Antibody Fv variants against an Arcicella plasmid maintenance system killer protein

The starting design was an antibody Fv modelled against the plasmid maintenance system killer protein from Arcicella, possibly a single domain of it. All structures and changes in binding described here were predicted, not measured. Numbering runs sequentially along each chain.

Target: MIVEFISEELLNLYVGNQKGKPKFQESVLRQYRKVIDLMLSVESIADLRQFKSLNLHALERELVGKFAVRVNMKYRIVFSLIEDEIQIEGILVEDLTDYH

Starting design: VH: DVQLQESGPSLVKPSQTLSLTCSVTGDSKSSLELSWIRKFPGNRLEYMGYVDSFGEAYYNPSLKSRISITRDTSKNQYYLDLNSVTTEDTATYYCANRMGRYWGQGTLVTVSA VL: DIVLTQSPATLSVTPGNSVSLSCRASQSIGNNLHWYQQKSHESPRLLIKYTSKLESGIPSRFSGSGSGTDFTLSINSVETEDFGMYFCQQRFIIQVTFGGGTKLEIK

Folding the sequences together gives this model.
């Protein structure tokens, strides 16, 4: 699937070009990159949902229209969908954050 | 099949708000992710932002303090408001879907005293 | 910001010859590079999405290639209707940017 990033910071975490003091442990970043690589390799959201360990789910309230997948026991990736008309073409990565 | 058309004033005075409407026809869903793009004199294109199918807007950081993109799904219309314009905001304004398949014809807006 | 640099600024070609237009990104954008054509007094027209995917209705003489930071739009056997401006665009990050354009003109 197509993957896009909401910020240059999130892109830099994926490519390994982060600046300044590390915000995340390397184990978190390794898993973040693995999940992004998986998103790139699948053809649809339905394919991604088959990976039960990701715990793919829709978010609610002020985050309606957004989704989350698990990075580890503490962190998740928050994302929205890239639509071509009514077809889902990809994922917009919006945050790497804890489960609060 | 899907058609977009910009409408609004062609002349705006400095310090005023530029307000444009994009009307969408031929799309029964009223759910396009709709972008605004402008072309300056000299053929430079600038992406201004878009509103998603849930009504959440995403803006070019250079415009974030002055721009608002909204929609009315009942009218299948999308709106651009650009506050505190200057002569540097003179451009041809386009609406387009996020993927860039459908474009309006463009409307020239001149900012002049 | 991700800056896109297009070259050349102007390209003169005799109809029937082939050309290549260059777009270079200031950092890797994977394959997230899109090409538009804009003729005088017309709106932009999407030609190529995601580096090499030809948009529906675009003639097969248009093709795209590249990856990372270096991208090319190729026109095989230029026709008279192909003259105009060509822009590259990235939307790999939300701050979408366009290249400065290449003007394709008759020699």
């Amino acid at each position: 699937m197509i993957v896009e990033f909401i910020s240059e910071e999130l892109l830099n975490l994926y490519v390994g070009n982060q600046k300044g003091k590390p915000k995340f442990q390397e184990s978190v970043l390794r898993q973040y990159r693995k999940v992004i690589d998986l998103m790139l390799s699948v053809e649809s959201i339905a394919d991604l949902r088959q990976f039960k360990s990701l715990n793919l789910h829709a978010l609610e309230r002020e985050l309606v229209g957004k989704f989350a997948v698990r990075v580890n026991m503490k962190y998740r990736i928050v994302f929205s969908l890239i639509e071509d008309e009514i077809q889902i073409e990809g994922i917009l990565v919006e945050d790497l954050t804890d489960y609060h | 099949d899907v058609q977009l058309q910009e409408s609004g004033p062609s002349l705006v005075k400095p310090s005023q708000t530029l307000s444009l409407t994009c009307s969408v026809t031929g799309d029964s869903k009223s759910s396009l992710e709709l972008s605004w793009i402008r072309k300056f004199p000299g053929n430079r294109l600038e992406y201004m932002g878009y509103v998603d199918s849930f009504g959440e807007a995403y803006y070019n950081p250079s415009l974030k303090s002055r721009i608002s993109i909204t929609r009315d799904t009942s009218k299948n219309q999308y709106y651009l408001d650009l506050n505190s314009v200057t002569t540097e905001d003179t451009a041809t304004y386009y609406c387009a879907n996020r993927m860039g398949r459908y474009w309006g014809q463009g409307t020239l807006v001149t900012v002049s005293a | 910001d991700i800056v896109l640099t297009q070259s050349p600024a102007t390209l003169s070609v005799t109809p029937g010859n082939s050309v290549s237009l260059s777009c270079r990104a200031s950092q890797s954008i994977g394959n997230n590079l899109h090409w538009y054509q804009q003729k005088s007094h017309e709106s932009p027209r999407l030609l190529i999405k995601y580096t090499s995917k030809l948009e529906s209705g675009i003639p097969s003489r248009f093709s795209g290639s590249g990856s990372g930071t270096d991208f090319t739009l190729s026109i095989n056997s230029v026709e008279t209707e192909d003259f105009g401006m060509y822009f590259c665009q990235q939307r790999f990050i939300i701050q979408v940017t366009f290249g400065g354009g290449t003007k394709l003109e008759i020699k």

The Fv sat on an acidic surface interspersed with hydrophobic side chains. In CDR-L3, light Phe92 and Ile94 made backbone hydrogen bonds with target Phe5, and the loop's side chains covered target Phe5, Ile6, Glu8 and Leu11. Light Arg91 and heavy Arg98 formed salt bridges with target Glu4, and light Tyr50 rested on target Ile2. CDR-H3 also met target Ile82, Asp84 and Glu85, while CDR-H2 reached target Val64, Gly65 and Lys66. This design was the first incumbent, the running best on which each variant was built and against which it was judged.

Variant 1 was light R91S, replacing the CDR-L3 arginine paired with target Glu4. Predicted binding was essentially unchanged, and the swap was not kept. Serine hydrogen-bonded to the same glutamate, suggesting that a positive charge was dispensable at this position.

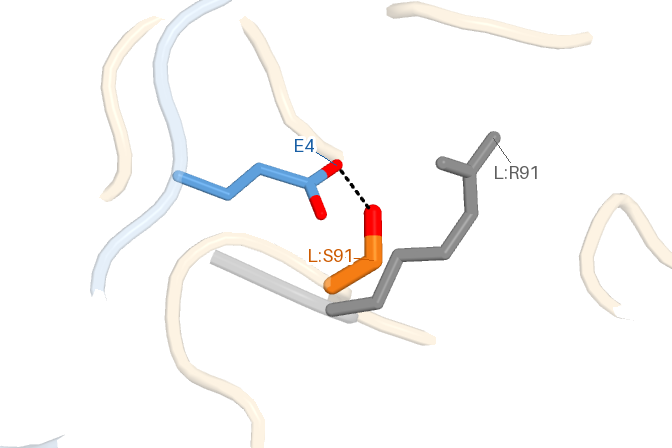
Light R91S beside target Glu4, with the old side chain gray, the new one orange and the target's residues blue. Dashes in these pictures mark polar contacts in a single prediction; some don't hold up in repeat predictions, and the text doesn't count them.

Variant 2 carried light K49S/Y50L/I93H. Framework Lys49 had grazed target Asp84, Tyr50 in CDR-L2 had covered target Ile2, and Ile93 had lain against target Glu8 and Leu11. It was a far poorer predicted binder and was dropped. With no reliable placement on the target, its contacts could not explain the loss.

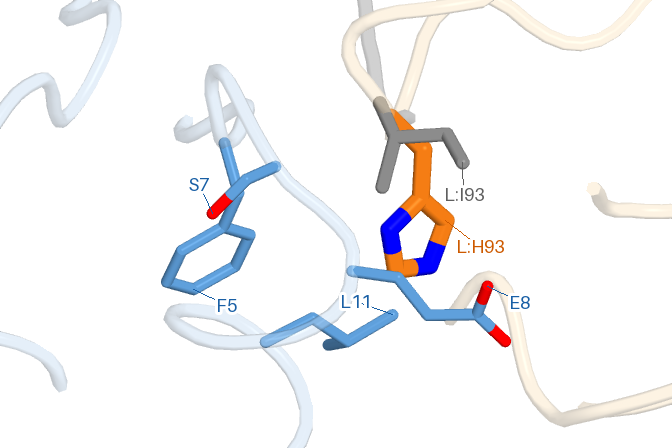
Light I93H near target Phe5, Ser7, Glu8 and Leu11, overlaid on the incumbent's pose.

Variant 3 combined heavy R98Y/M99R with light I93T. In CDR-H3, Arg98 had paired with target Glu4 and Met99 had touched target Ile82 and Asp84; light Ile93 had met target Glu8 and Leu11. Predicted binding was greatly reduced, so the incumbent stayed. The modelled pose was too uncertain to implicate any one swap.

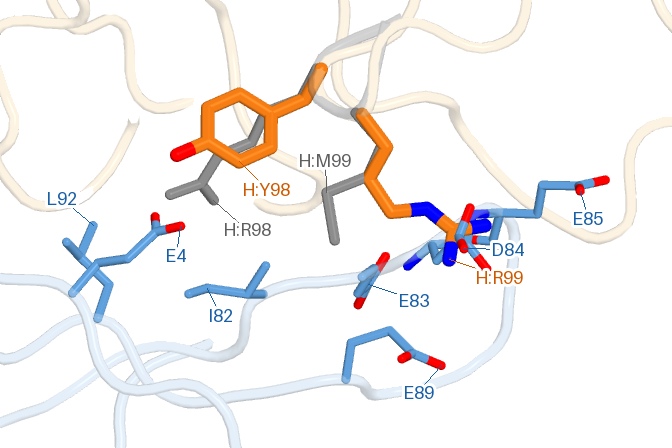
Heavy R98Y/M99R near target Glu4, Ile82 and Asp84, overlaid on the incumbent's pose.

Variant 4 joined heavy S31A to light Y50M/I94K. Heavy Ser31 in CDR-H1 had brushed target Glu83, and light Tyr50 had covered target Ile2. Light Ile94 had leaned on target Ile6 while bonding to the Phe5 backbone. The result was a much poorer predicted binder, also dropped. No dependable pose emerged, and the cause remained open.

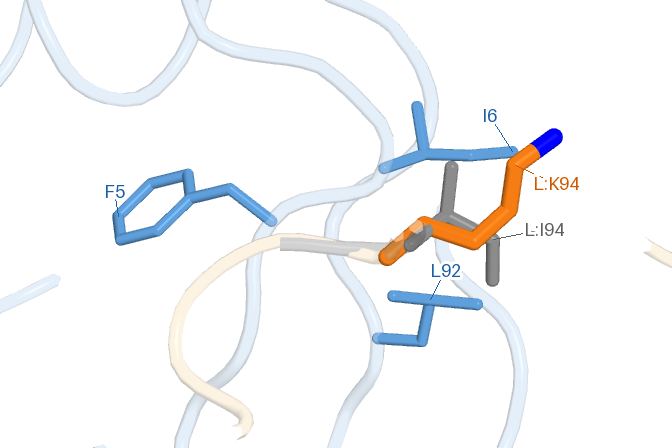
Light I94K with target Phe5, Ile6 and Leu92.

Variant 5 comprised heavy S31Y/S53D and light Y50D/F92Y. Both heavy serines had been just within reach of target Glu83; light Tyr50 had contacted target Ile2, and light Phe92 target Phe5 and Leu11. Predicted binding was sharply reduced and the incumbent stood. The complex could not be placed with confidence. New aspartates facing an acidic surface may have been repelled, though neither was isolated here.

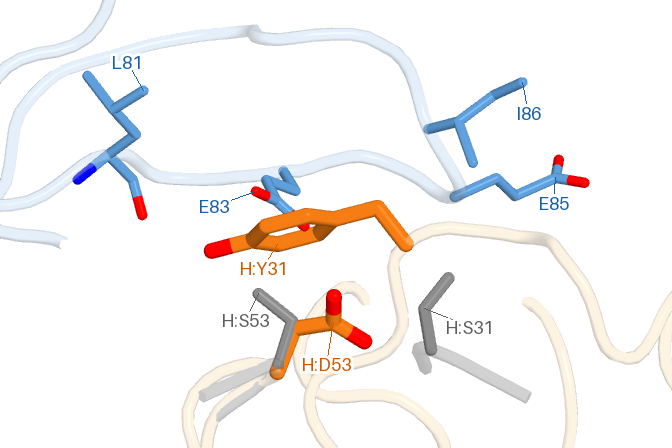
Heavy S31Y/S53D near target Leu81, Glu83, Glu85 and Ile86, overlaid on the incumbent's pose.

Variant 6 was heavy E33Q, at a CDR-H1 glutamate in marginal contact with target Leu81 and Glu83. Predicted binding improved, and this became the incumbent. Gln33 hydrogen-bonded to the backbone of target Leu81 and settled against Glu83. Heavy Tyr58 also gained contacts with target Ser80 and Leu92. Trading a carboxylate for an amide of similar size probably relieved repulsion from target Glu83 while supplying a hydrogen-bond donor.

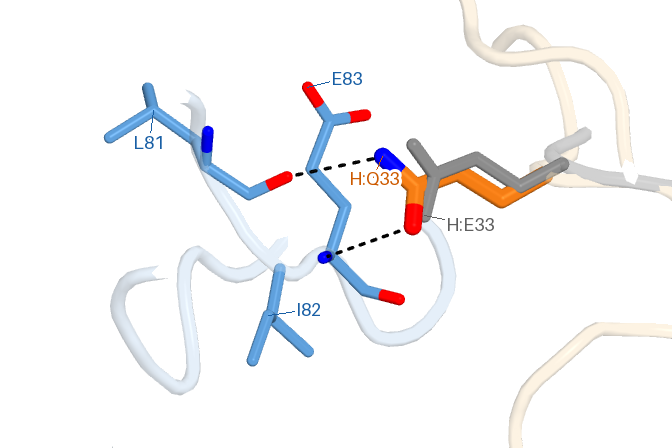
Heavy E33Q with target Leu81, Ile82 and Glu83.

Variant 7 was light I93T, where isoleucine had lain against target Ser7, Glu8 and Leu11. It was a poorer predicted binder and was set aside. Threonine touched the same residues, but light Gln27 lost its hydrogen bond to target Glu8, and the negative charge of light Asp1 came close to that glutamate. The smaller, more polar side chain may have covered this patch less well.

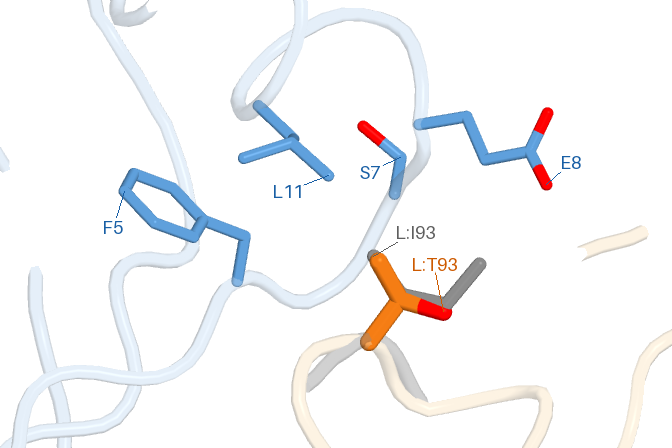
Light I93T with target Phe5, Ser7, Glu8 and Leu11.

Variant 8 brought together heavy M99R and light G30L/R91S/I94S. Heavy Met99 had touched target Asp84. On the light chain, Gly30 in CDR-L1 had lacked a steady partner, Arg91 had paired with target Glu4, and Ile94 had met target Phe5 and Ile6. This was a better predicted binder, and all four swaps were carried forward.

Heavy Arg99 now formed a salt bridge with target Glu4 and lay along Ile82, while light Ser91 hydrogen-bonded to that glutamate. Light Leu30 reached target Leu40, and light Ser94 preserved the isoleucine's contacts. Light Lys49 gained salt bridges to target Asp84 and Glu89, although heavy Gln33 lost its recent contacts. Shrinking light residue 91 may have made room for an arginine arriving from the heavy chain, but no single swap could be credited.

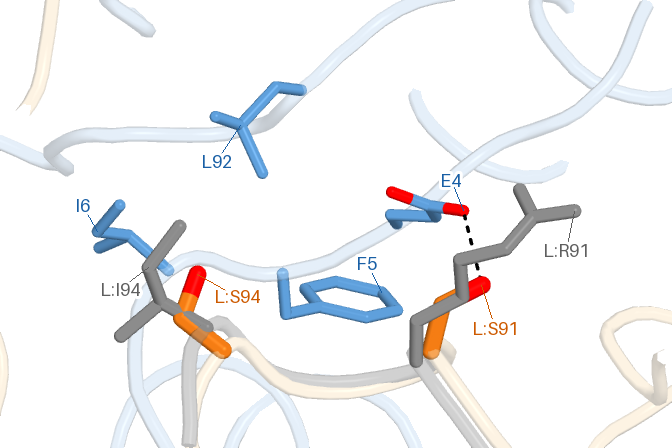
Light R91S/I94S with target Glu4, Phe5, Ile6 and Leu92.

Variant 9 carried heavy F54P and light Y50F/S91G/S94R. Heavy Phe54 in CDR-H2 had rested on target Lys66. Light Tyr50 had met target Ile2, light Ser91 target Glu4, and light Ser94 target Phe5 and Ile6. Predicted binding was greatly reduced, and nothing was kept. Light Phe50 still covered target Ile2, but heavy Pro54 had no steady contact and light Gly91 scarcely reached target Glu4. Light Arg94 touched target Ile6 without the backbone bond to Phe5. Losing that bond plausibly contributed, though the swaps were confounded.

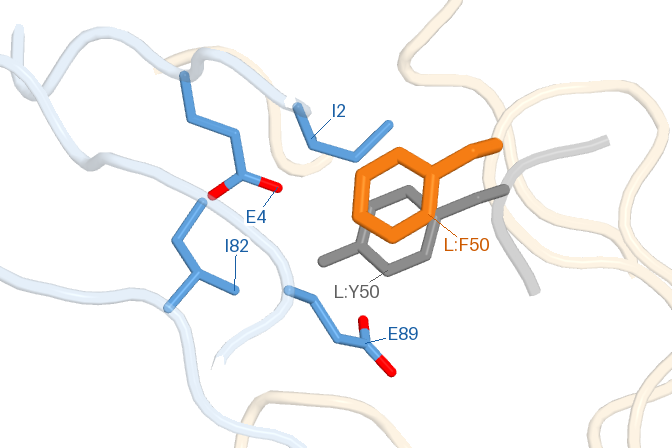
Light Y50F with target Ile2, Glu4, Ile82 and Glu89.

Variant 10 was light S91G alone, removing the hydroxyl bonded to target Glu4. Predicted binding stayed about level, and serine was retained. Glycine hardly touched the glutamate, but light Asn32 picked up a hydrogen bond to it, which may have compensated.

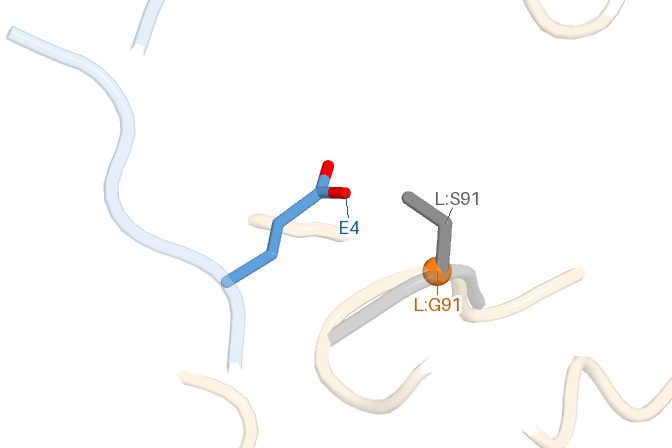
Light S91G beside target Glu4.

Variant 11 was light Y50D, replacing the ring that lay on target Ile2. The swap reduced predicted binding and was discarded. Aspartate still touched Ile2, but it offered less hydrophobic surface and put a negative charge near target Glu4 and Glu89; either could have accounted for the loss. Elsewhere, heavy Glu56 came close to the like-charged target Glu94.

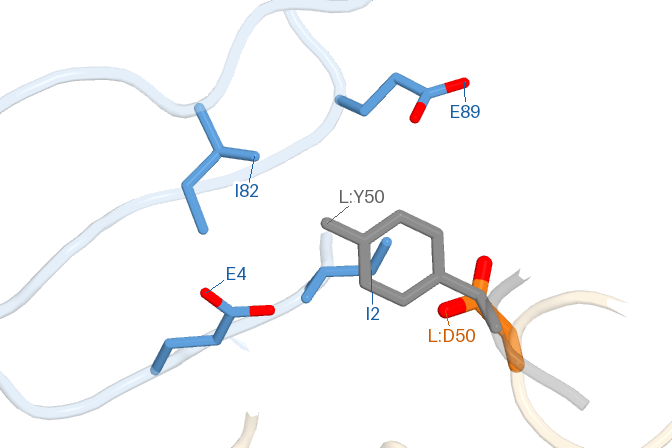
Light Y50D with target Ile2, Glu4, Ile82 and Glu89.

Variant 12 combined heavy F54L/R98V with light Y50D, at residues that had contacted target Lys66, Glu4 and Ile2, respectively. It was a far poorer predicted binder, leaving the incumbent in place. No trustworthy pose was found. Light Y50D had already been unfavorable alone, and removing an arginine may have worsened the charge mismatch.

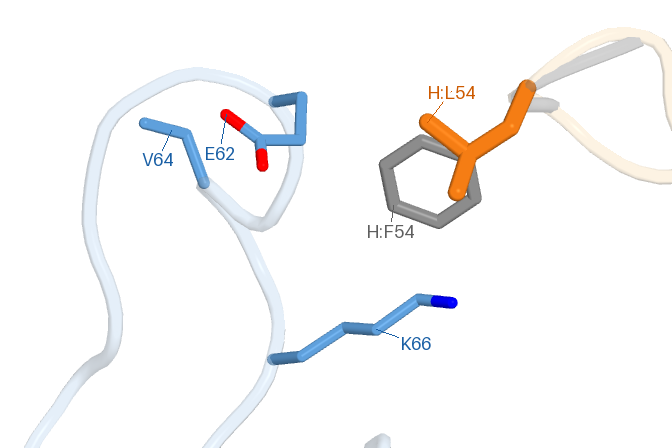
Heavy F54L near target Glu62, Val64 and Lys66, overlaid on the incumbent's pose.

Variant 13 was light L30I, at the CDR-L1 contact with target Leu40. There was no appreciable change in predicted binding, and leucine stayed. Isoleucine made the same contact, so this spot appeared indifferent to where the side chain branched.

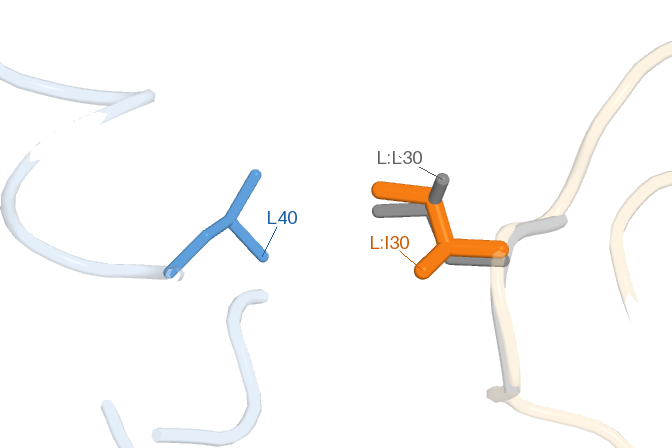
Light L30I beside target Leu40.

Variant 14 carried light N31R/N32S/F92I. In CDR-L1, Asn31 had skimmed target Ile2 and Asn32 had bonded to the backbone of target Val3; light Phe92 had covered target Phe5 and Leu11. Predicted binding improved, making this the incumbent.

Light Ser32 lay against target Glu4 and hydrogen-bonded to it. Light Ile92 kept the phenylalanine's contacts, including the backbone bond, and also touched that glutamate, whereas light Arg31 found no steady partner. Light Gln27 bonded to target Glu8 and Asn12, while light Leu30 left target Leu40 and heavy Tyr58 left target Ile6. The smaller side chains at light 32 and 92 may have allowed a closer fit around target Glu4, but the three swaps were not separated.

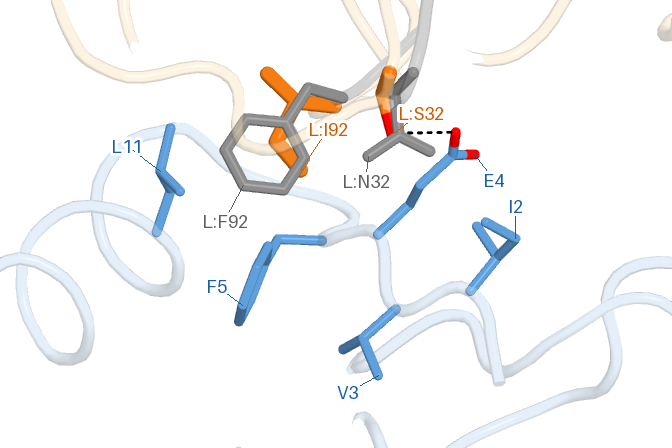
Light N32S/F92I with target Ile2, Val3, Glu4, Phe5 and Leu11.

Variant 15 was light I93H, at the isoleucine touching target Ser7, Glu8 and Leu11. Predicted binding was reduced, and isoleucine was retained. Histidine contacted target Phe5, Ser7 and Glu8 but no longer Leu11, and the salt bridge from heavy Glu56 to target Lys66 disappeared. Together with the threonine result, this suggested a preference for a bulky aliphatic side chain over a polar one.

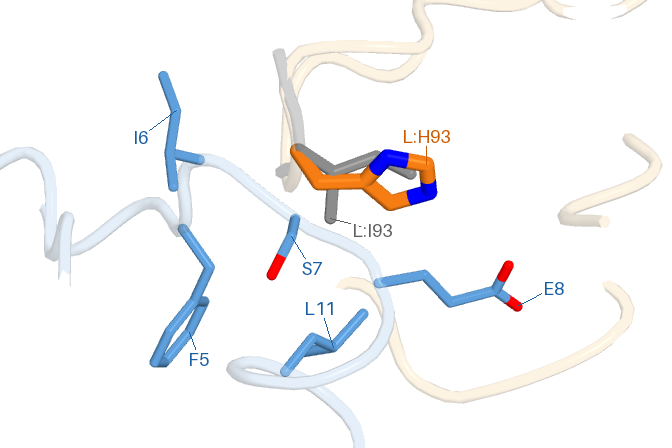
Light I93H with target Phe5, Ile6, Ser7, Glu8 and Leu11.

Variant 16 joined heavy E56Y/R98A to light Q27S/S94I. Heavy Glu56 had paired with target Lys66, and heavy Arg98 by now only grazed target Leu92. Light Gln27 had bonded to target Glu8 and Asn12, and light Ser94 had met target Phe5 and Ile6. It was a comparable predicted binder and was not adopted.

Heavy Tyr56 lay on target Lys66 and bonded to the backbones of Glu62 and Val64, while light Ile94 kept the serine's contacts. Heavy Ala98 had no steady partner, and light Ser27 made only faint contact. Gains around CDR-H2 may have offset losses elsewhere.

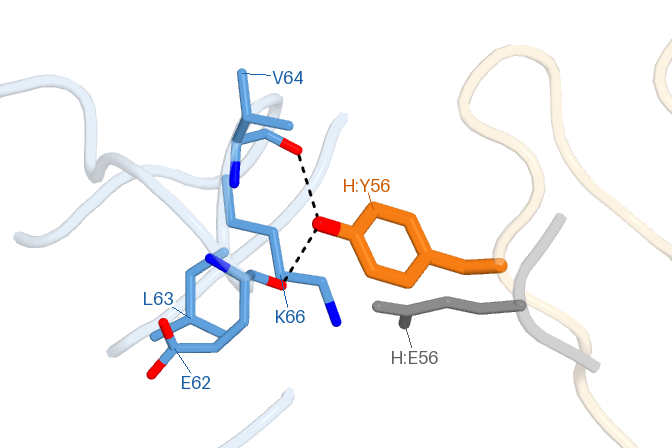
Heavy E56Y with target Glu62, Leu63, Val64 and Lys66.

Variant 17 was heavy S53I, at a CDR-H2 serine on the fringe of target Glu83. Predicted binding was effectively unchanged, and the incumbent stood. Isoleucine made no lasting contact, consistent with a peripheral position.

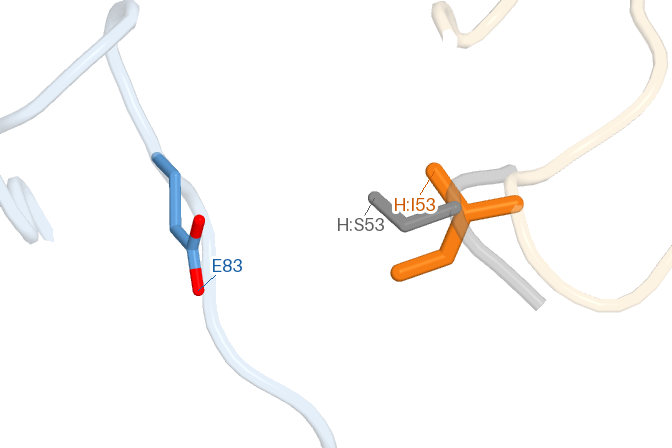
Heavy S53I beside target Glu83.

The best design overall was variant 14, carrying heavy E33Q/M99R and light G30L/N31R/N32S/R91S/F92I/I94S. It was a far better predicted binder than the start, with a confidently modelled interface.

Final design: VH: DVQLQESGPSLVKPSQTLSLTCSVTGDSKSSLQLSWIRKFPGNRLEYMGYVDSFGEAYYNPSLKSRISITRDTSKNQYYLDLNSVTTEDTATYYCANRRGRYWGQGTLVTVSA VL: DIVLTQSPATLSVTPGNSVSLSCRASQSILRSLHWYQQKSHESPRLLIKYTSKLESGIPSRFSGSGSGTDFTLSINSVETEDFGMYFCQQSIISQVTFGGGTKLEIK

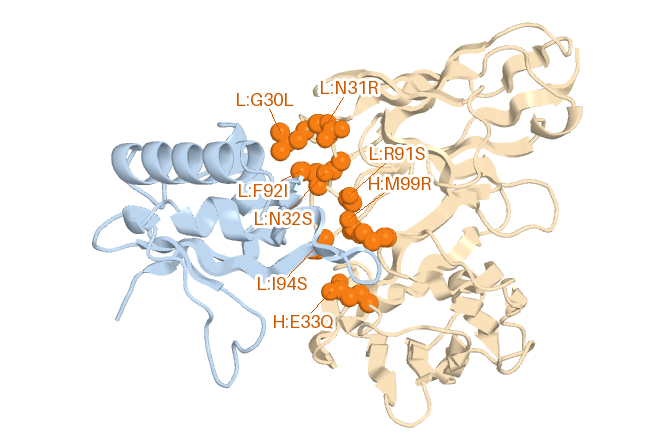
The final complex, with the target pale blue, the binder pale orange and side chains that differ from the start as orange spheres.

The predictions favored a binder anchored by CDR-L3, with light positions 92 and 94 bonded backbone to backbone with target Phe5. Phenylalanine or isoleucine served at light 92, and serine or isoleucine at light 94. The clearest side-chain preferences were isoleucine at light 93, against target Leu11, and tyrosine over aspartate at light 50, against target Ile2.

Around that anchor, the predictions favored hydrogen-bond donors and positive charges facing the target's acids. Neutral glutamine at heavy 33 was the only swap to improve predicted binding alone. In the best design, heavy Arg99 and light Ser32 and Ser91 surrounded target Glu4, light Lys49 paired with target Asp84 and Glu89, and heavy Tyr102 bonded to target Glu85. Light 30 and 91 and heavy 53 tolerated the single swaps tried.

The predictions argued against acidic side chains at heavy 33 or light 50, and against threonine or histidine at light 93. Lysine or arginine at light 94 also warranted caution, although both appeared only alongside other swaps.